# A helical minibinder against a bacterial phosphotransferase

The target was a phosphotransferase from Gammaproteobacteria, possibly a single domain of it. Its site combined a helical surface with neighboring strands and loops, largely nonpolar but with scattered charges.

Target sequence: MCLLEAVLAWDEQTIRCTTDSHRDPRNPLRSDERLSALHLCEYGAQAMAVHGGLLARLEHGGTAAPGMLAALREVEFAVERIDDIEGPLTVVAHKKIVGPTGWLYEFEVAAGARWLARGRVSVIRP

Starting binder, 64 residues in three helices: NEKPVIDLKKEYEEQEKKYEEEYQKAAEKKKEIADKFDKGMNLEEKLAALAQIIAFFFSLFASN

Every structure and outcome described here was computed, not measured. Each variant was compared with the working design, the best found so far, and its mutations were kept only where stated.

## 1. E11F/K30M/A51L

E11F/K30M/A51L ranked worse than the start. Binder E11 and K30 had formed salt bridges with target R57 and E42, which neutral side chains cannot do, while A51 had rested against target L72. The variant had no reliable modelled pose, so the cause remained uncertain.

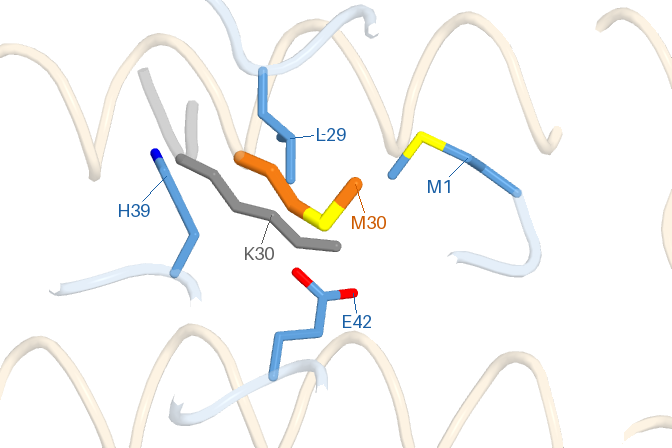
K30M, overlaid on the earlier pose near target M1, L29 and E42, with the old side chain gray, the new one orange and target residues blue. Here and below, any dashes link polar atoms that lie close in one sampled model; the text goes by what most predictions agree on, which may be fewer bonds.

## 2. K9M/K30M/F57T

With K9M/K30M/F57T, predicted affinity increased greatly, and this became the working design. In helix 1, M9 traded a salt bridge with target E5 for packing against target V50. In helix 2, M30 lay against target M1, L29 and E42. In helix 3, T57 gave up the ring's contacts with target M1 and Q46 and hydrogen-bonded to target E42, perhaps compensating for that carboxylate's lost lysine partner.

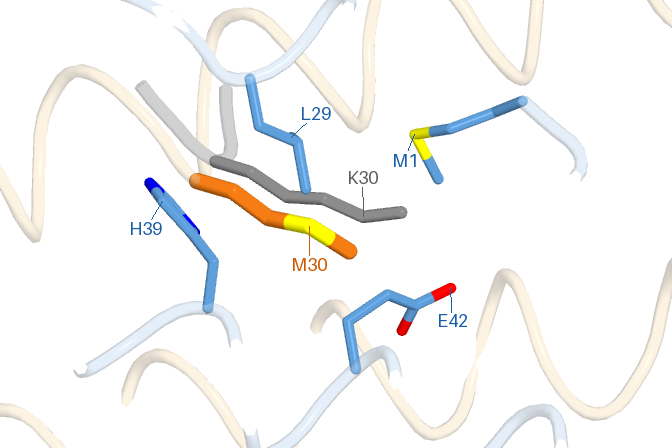
K30M beside target M1, L29, H39 and E42.

## 3. Y12S/E16F/I54A

Y12S/E16F/I54A was predicted to be very harmful. S12 lost the tyrosine's hold on target A49 and V50. F16 still touched target M1 and C2 but could not hydrogen-bond to their backbone, and A54 hardly reached the helix where isoleucine had covered target C41 and E42. Any of these losses could have contributed.

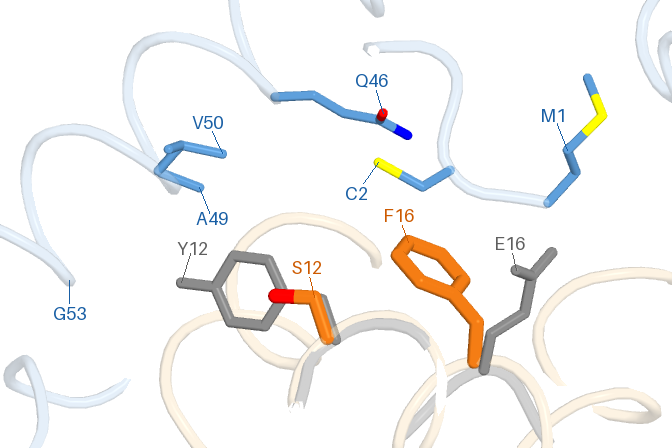
E16F and Y12S near target M1, C2, A49 and V50.

## 4. N1H/L8W/Y12A

Predicted affinity decreased with N1H/L8W/Y12A. Despite its size, W8 kept only target V50 and G53, losing leucine's contacts with target L54 and R57, which suggested a poorer fit. A12 made no lasting contact, and binder position 1 had been marginal already.

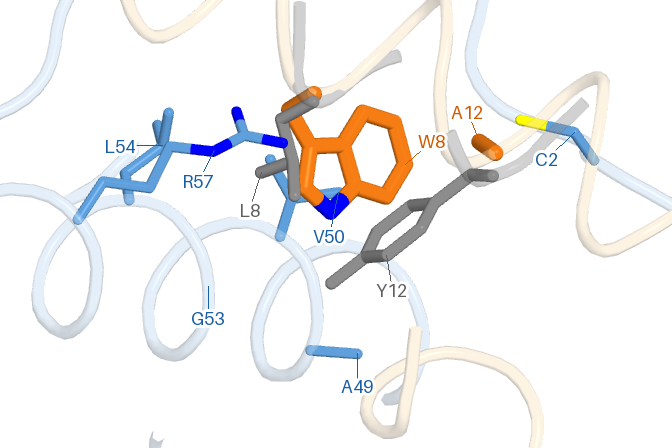
L8W and Y12A near target V50, G53, L54 and R57.

## 5. E16Q/K31H/F58M

The E16Q/K31H/F58M variant ranked worse. Q16 preserved the glutamate's backbone hydrogen bonds, while H31 moved from target L29 to S31. M58 lost the ring's contacts with target M48 and L69, so a flexible chain may have filled this nonpolar patch less well.

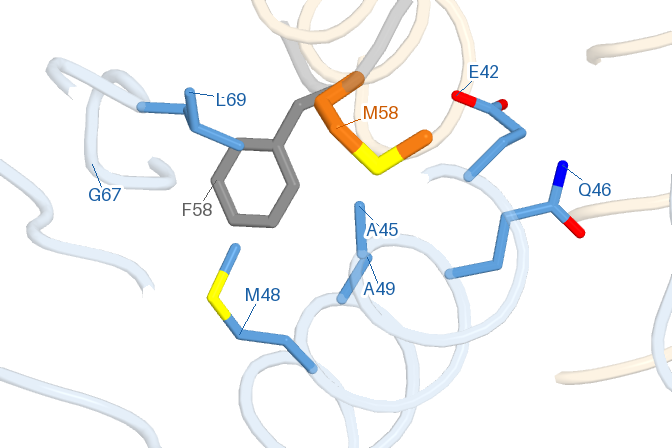
F58M among target A45, Q46, M48, A49 and L69.

## 6. M9L/D35E/F58Y

M9L/D35E/F58Y was predicted to be harmful. L9 still met target V50, and Y58 gained a hydrogen bond to target W103 while leaving target A45 and L69. The longer E35, in a binder loop, lost its hydrogen bond to target S31 and approached target D32, where like charges may have repelled.

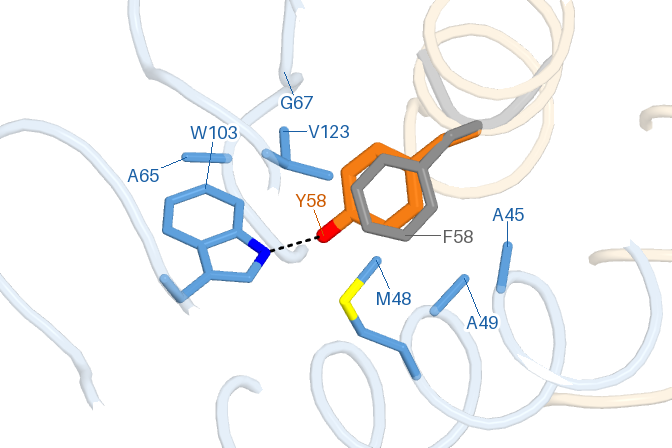
F58Y near target M48, A49, W103 and V123.

## 7. E22K/I54A/F61L

Predicted affinity decreased sharply with E22K/I54A/F61L. Binder position 22 had no stable contact either way, and L61 touched target A49 as phenylalanine had. A54 again lost the packing against target C41 and E42, making the missing bulk a plausible cause.

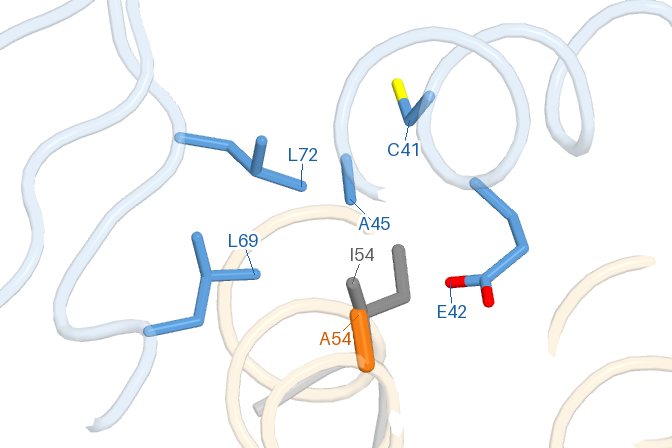
I54A beside target C41, E42 and L69.

## 8. A27M/M30H/K31M

A27M/M30H/K31M ranked far worse. The original helix 2 residues had fitted against target P28, L29, M1 and E42. Enlarging the alanine or making position 30 more polar may have disturbed that fit, but no dependable pose emerged to show it.

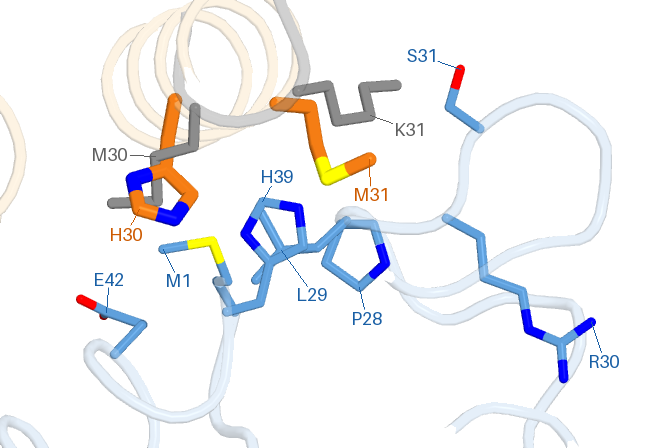
M30H and K31M, overlaid on the earlier pose near target M1, P28, L29 and E42.

## 9. Y12S/Y19H/Y23F

Y12S/Y19H/Y23F was predicted to be harmless, leaving the working design unchanged. F23 kept target M1 and added P28, while binder position 19 stayed out of contact. S12 again lost the tyrosine's contacts, suggesting that the other two mutations mattered more in variant 3.

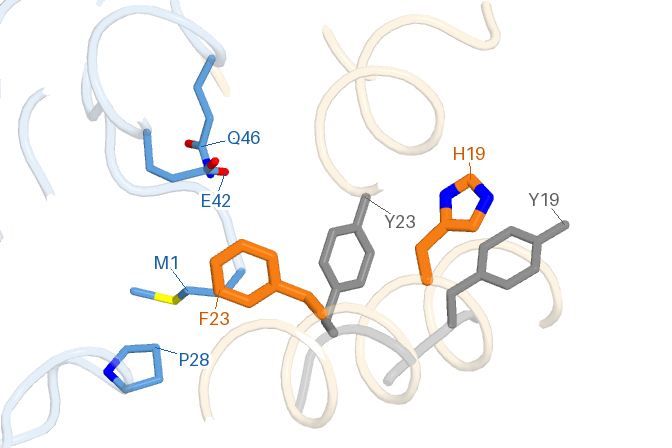
Y23F and Y19H near target M1, P28, E42 and Q46.

## 10. E11Y/E16V/Y23W

For E11Y/E16V/Y23W, predicted affinity decreased steeply. Y11 replaced the salt bridge to target R57 with a hydrogen bond and packing, and W23 stayed on target M1. Short, nonpolar V16 lost the target's N-terminus entirely. The pose also shifted, possibly because two polar anchors had changed together.

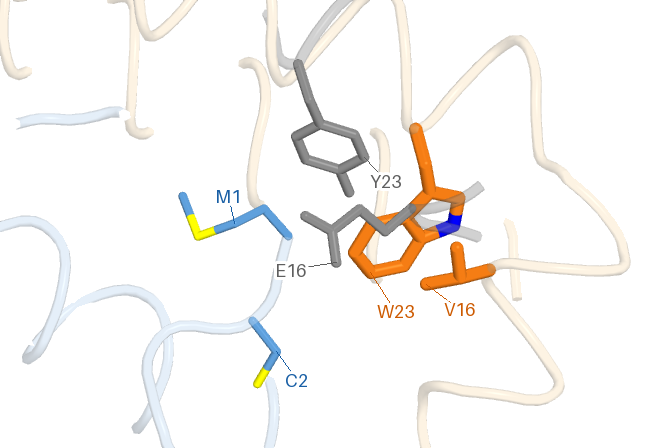
E16V and Y23W beside target M1 and C2.

## 11. K31R/F58Y/A62L

K31R/F58Y/A62L was predicted to be helpful and was carried forward. R31 kept target L29 and added contact with target R30 and a hydrogen bond to the backbone of target P28. L62 reached target A49, whereas alanine had touched target P66. Unlike in variant 6, Y58 retained target L69, so the tyrosine's fit apparently depended on the accompanying mutations.

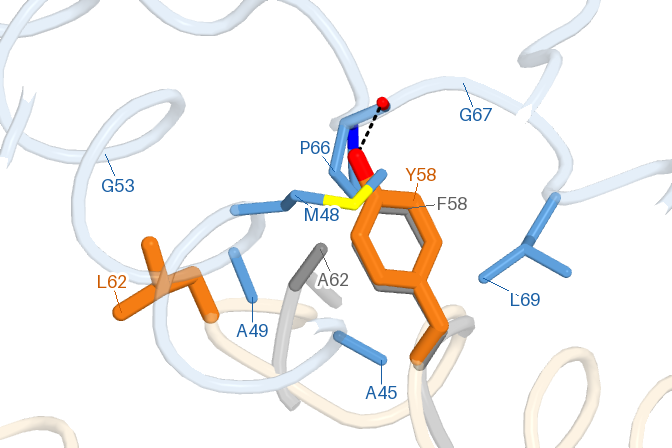
F58Y and A62L near target M48, A49, P66 and L69.

## 12. D35K/L50M/I54V

The D35K/L50M/I54V variant ranked worse. K35 lost the hydrogen bond to target S31, M50 only grazed target L38 where leucine had packed, and V54 kept target E42 but not C41. Even the conservative mutations seemed to loosen the fit.

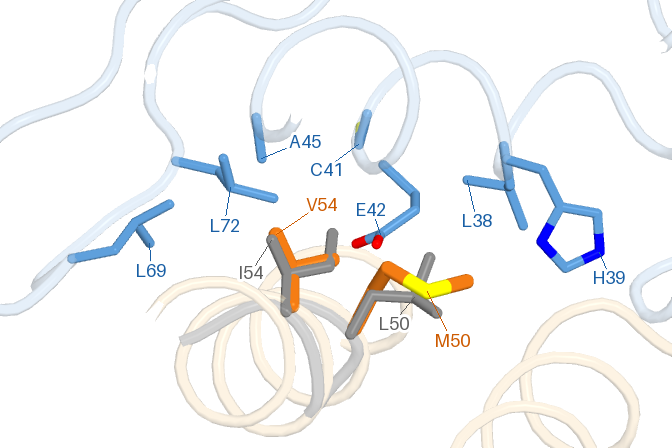
I54V and L50M near target L38, H39, C41 and E42.

## 13. M9E/Y23F/K46H

M9E/Y23F/K46H was predicted to be strongly harmful. E9 abandoned the methionine's nonpolar partners, target V7 and V50, and sat near target E5, probably at an electrostatic cost. H46 lost contact with target L38, while F23 remained on target M1.

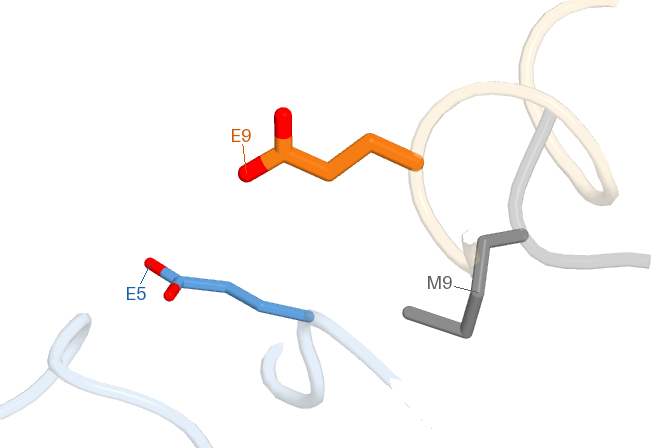
M9E beside target E5, with the old binder overlaid on the new pose.

## 14. Y23F/A51L/F56V

Predicted affinity increased with Y23F/A51L/F56V, which became the working design. L51 extended the alanine's contact with target L72 to A71, plausibly covering more of this nonpolar strand. F23 kept target M1, and binder position 56 stayed off the interface. A51L had also appeared in variant 1, so it was not sufficient in every setting.

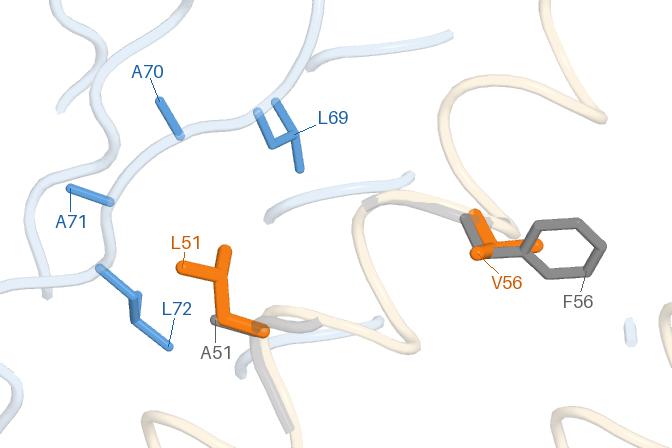
A51L and F56V with target L69, A70, A71 and L72.

## 15. V5I/Y12M/Y58Q

V5I/Y12M/Y58Q ranked about the same and was not kept. I5 preserved contacts with target V7, W10 and L54. M12 retained only target V50, shedding the tyrosine's hydrogen bonds. Q58 lost target M48 and A49, kept L69, and switched its backbone hydrogen bond from target P66 to A45. The contacts did not explain why these losses cost so little.

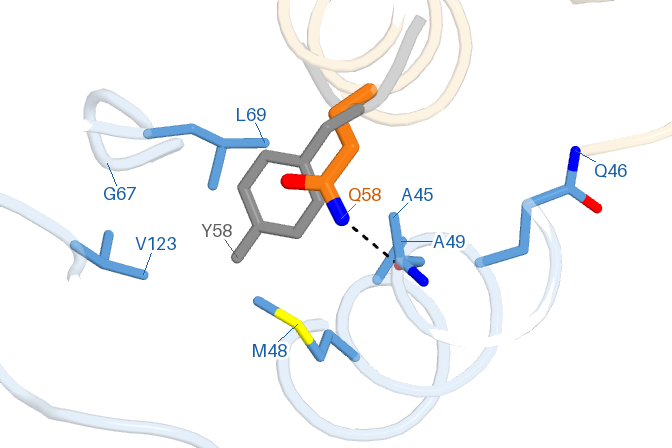
Y58Q among target A45, M48, A49 and L69.

## 16. R31H/L50V/F61L

R31H/L50V/F61L ranked far worse. H31 still hydrogen-bonded to the target loop's backbone but no longer covered target L29. V50 kept target L38 and added L72, while L61 exchanged target C2 for A49. Lost packing at binder positions 31 and 61 may have mattered, as may helix 1 contacts that also disappeared.

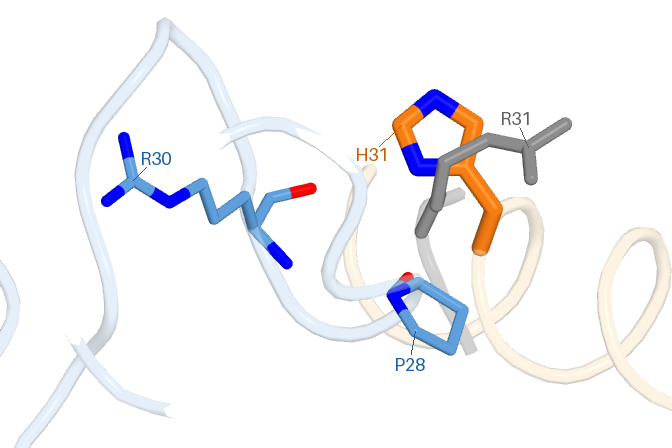
R31H near target P28 and R30, with the old binder overlaid on the new pose.

## What the predictions favored

The best design was variant 14, which ranked far better than the start and had a confidently predicted interface. It accumulated the mutations of variants 2, 11 and 14.

Final sequence: NEKPVIDLMKEYEEQEKKYEEEFQKAAEKMREIADKFDKGMNLEEKLAALLQIIAVTYSLFLSN

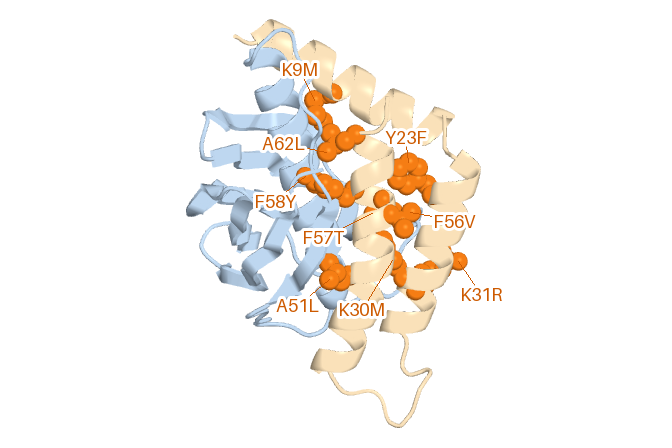
The final complex, with the target pale blue, the binder pale orange and the changed side chains as orange spheres.

Because mutations always came in groups, individual preferences remained inferences. The predictions favored a broad nonpolar face on helix 3: binder L47 and L51 against the target's L72 region, L50 against target L38, I54 against target C41 and E42, and F61 and L62 near target C2 and A49. Helix 1 supplied V5, L8 and M9 around target V7, V50 and L54, and helix 2 placed F23, A27 and M30 against target M1.

The favored polar contacts paired binder E11 with target R57, E16 with the target's N-terminal backbone, R31 with the backbone of target P28, D35 with target S31, and T57 with target E42. Binder position 12 tolerated very different side chains, and position 58 accepted an aromatic ring or glutamine, depending on context.

The predictions argued against shrinking binder positions 54 or 61, placing tryptophan at 8 or a nonpolar residue at 16, and bringing acidic side chains close to target E5 or D32.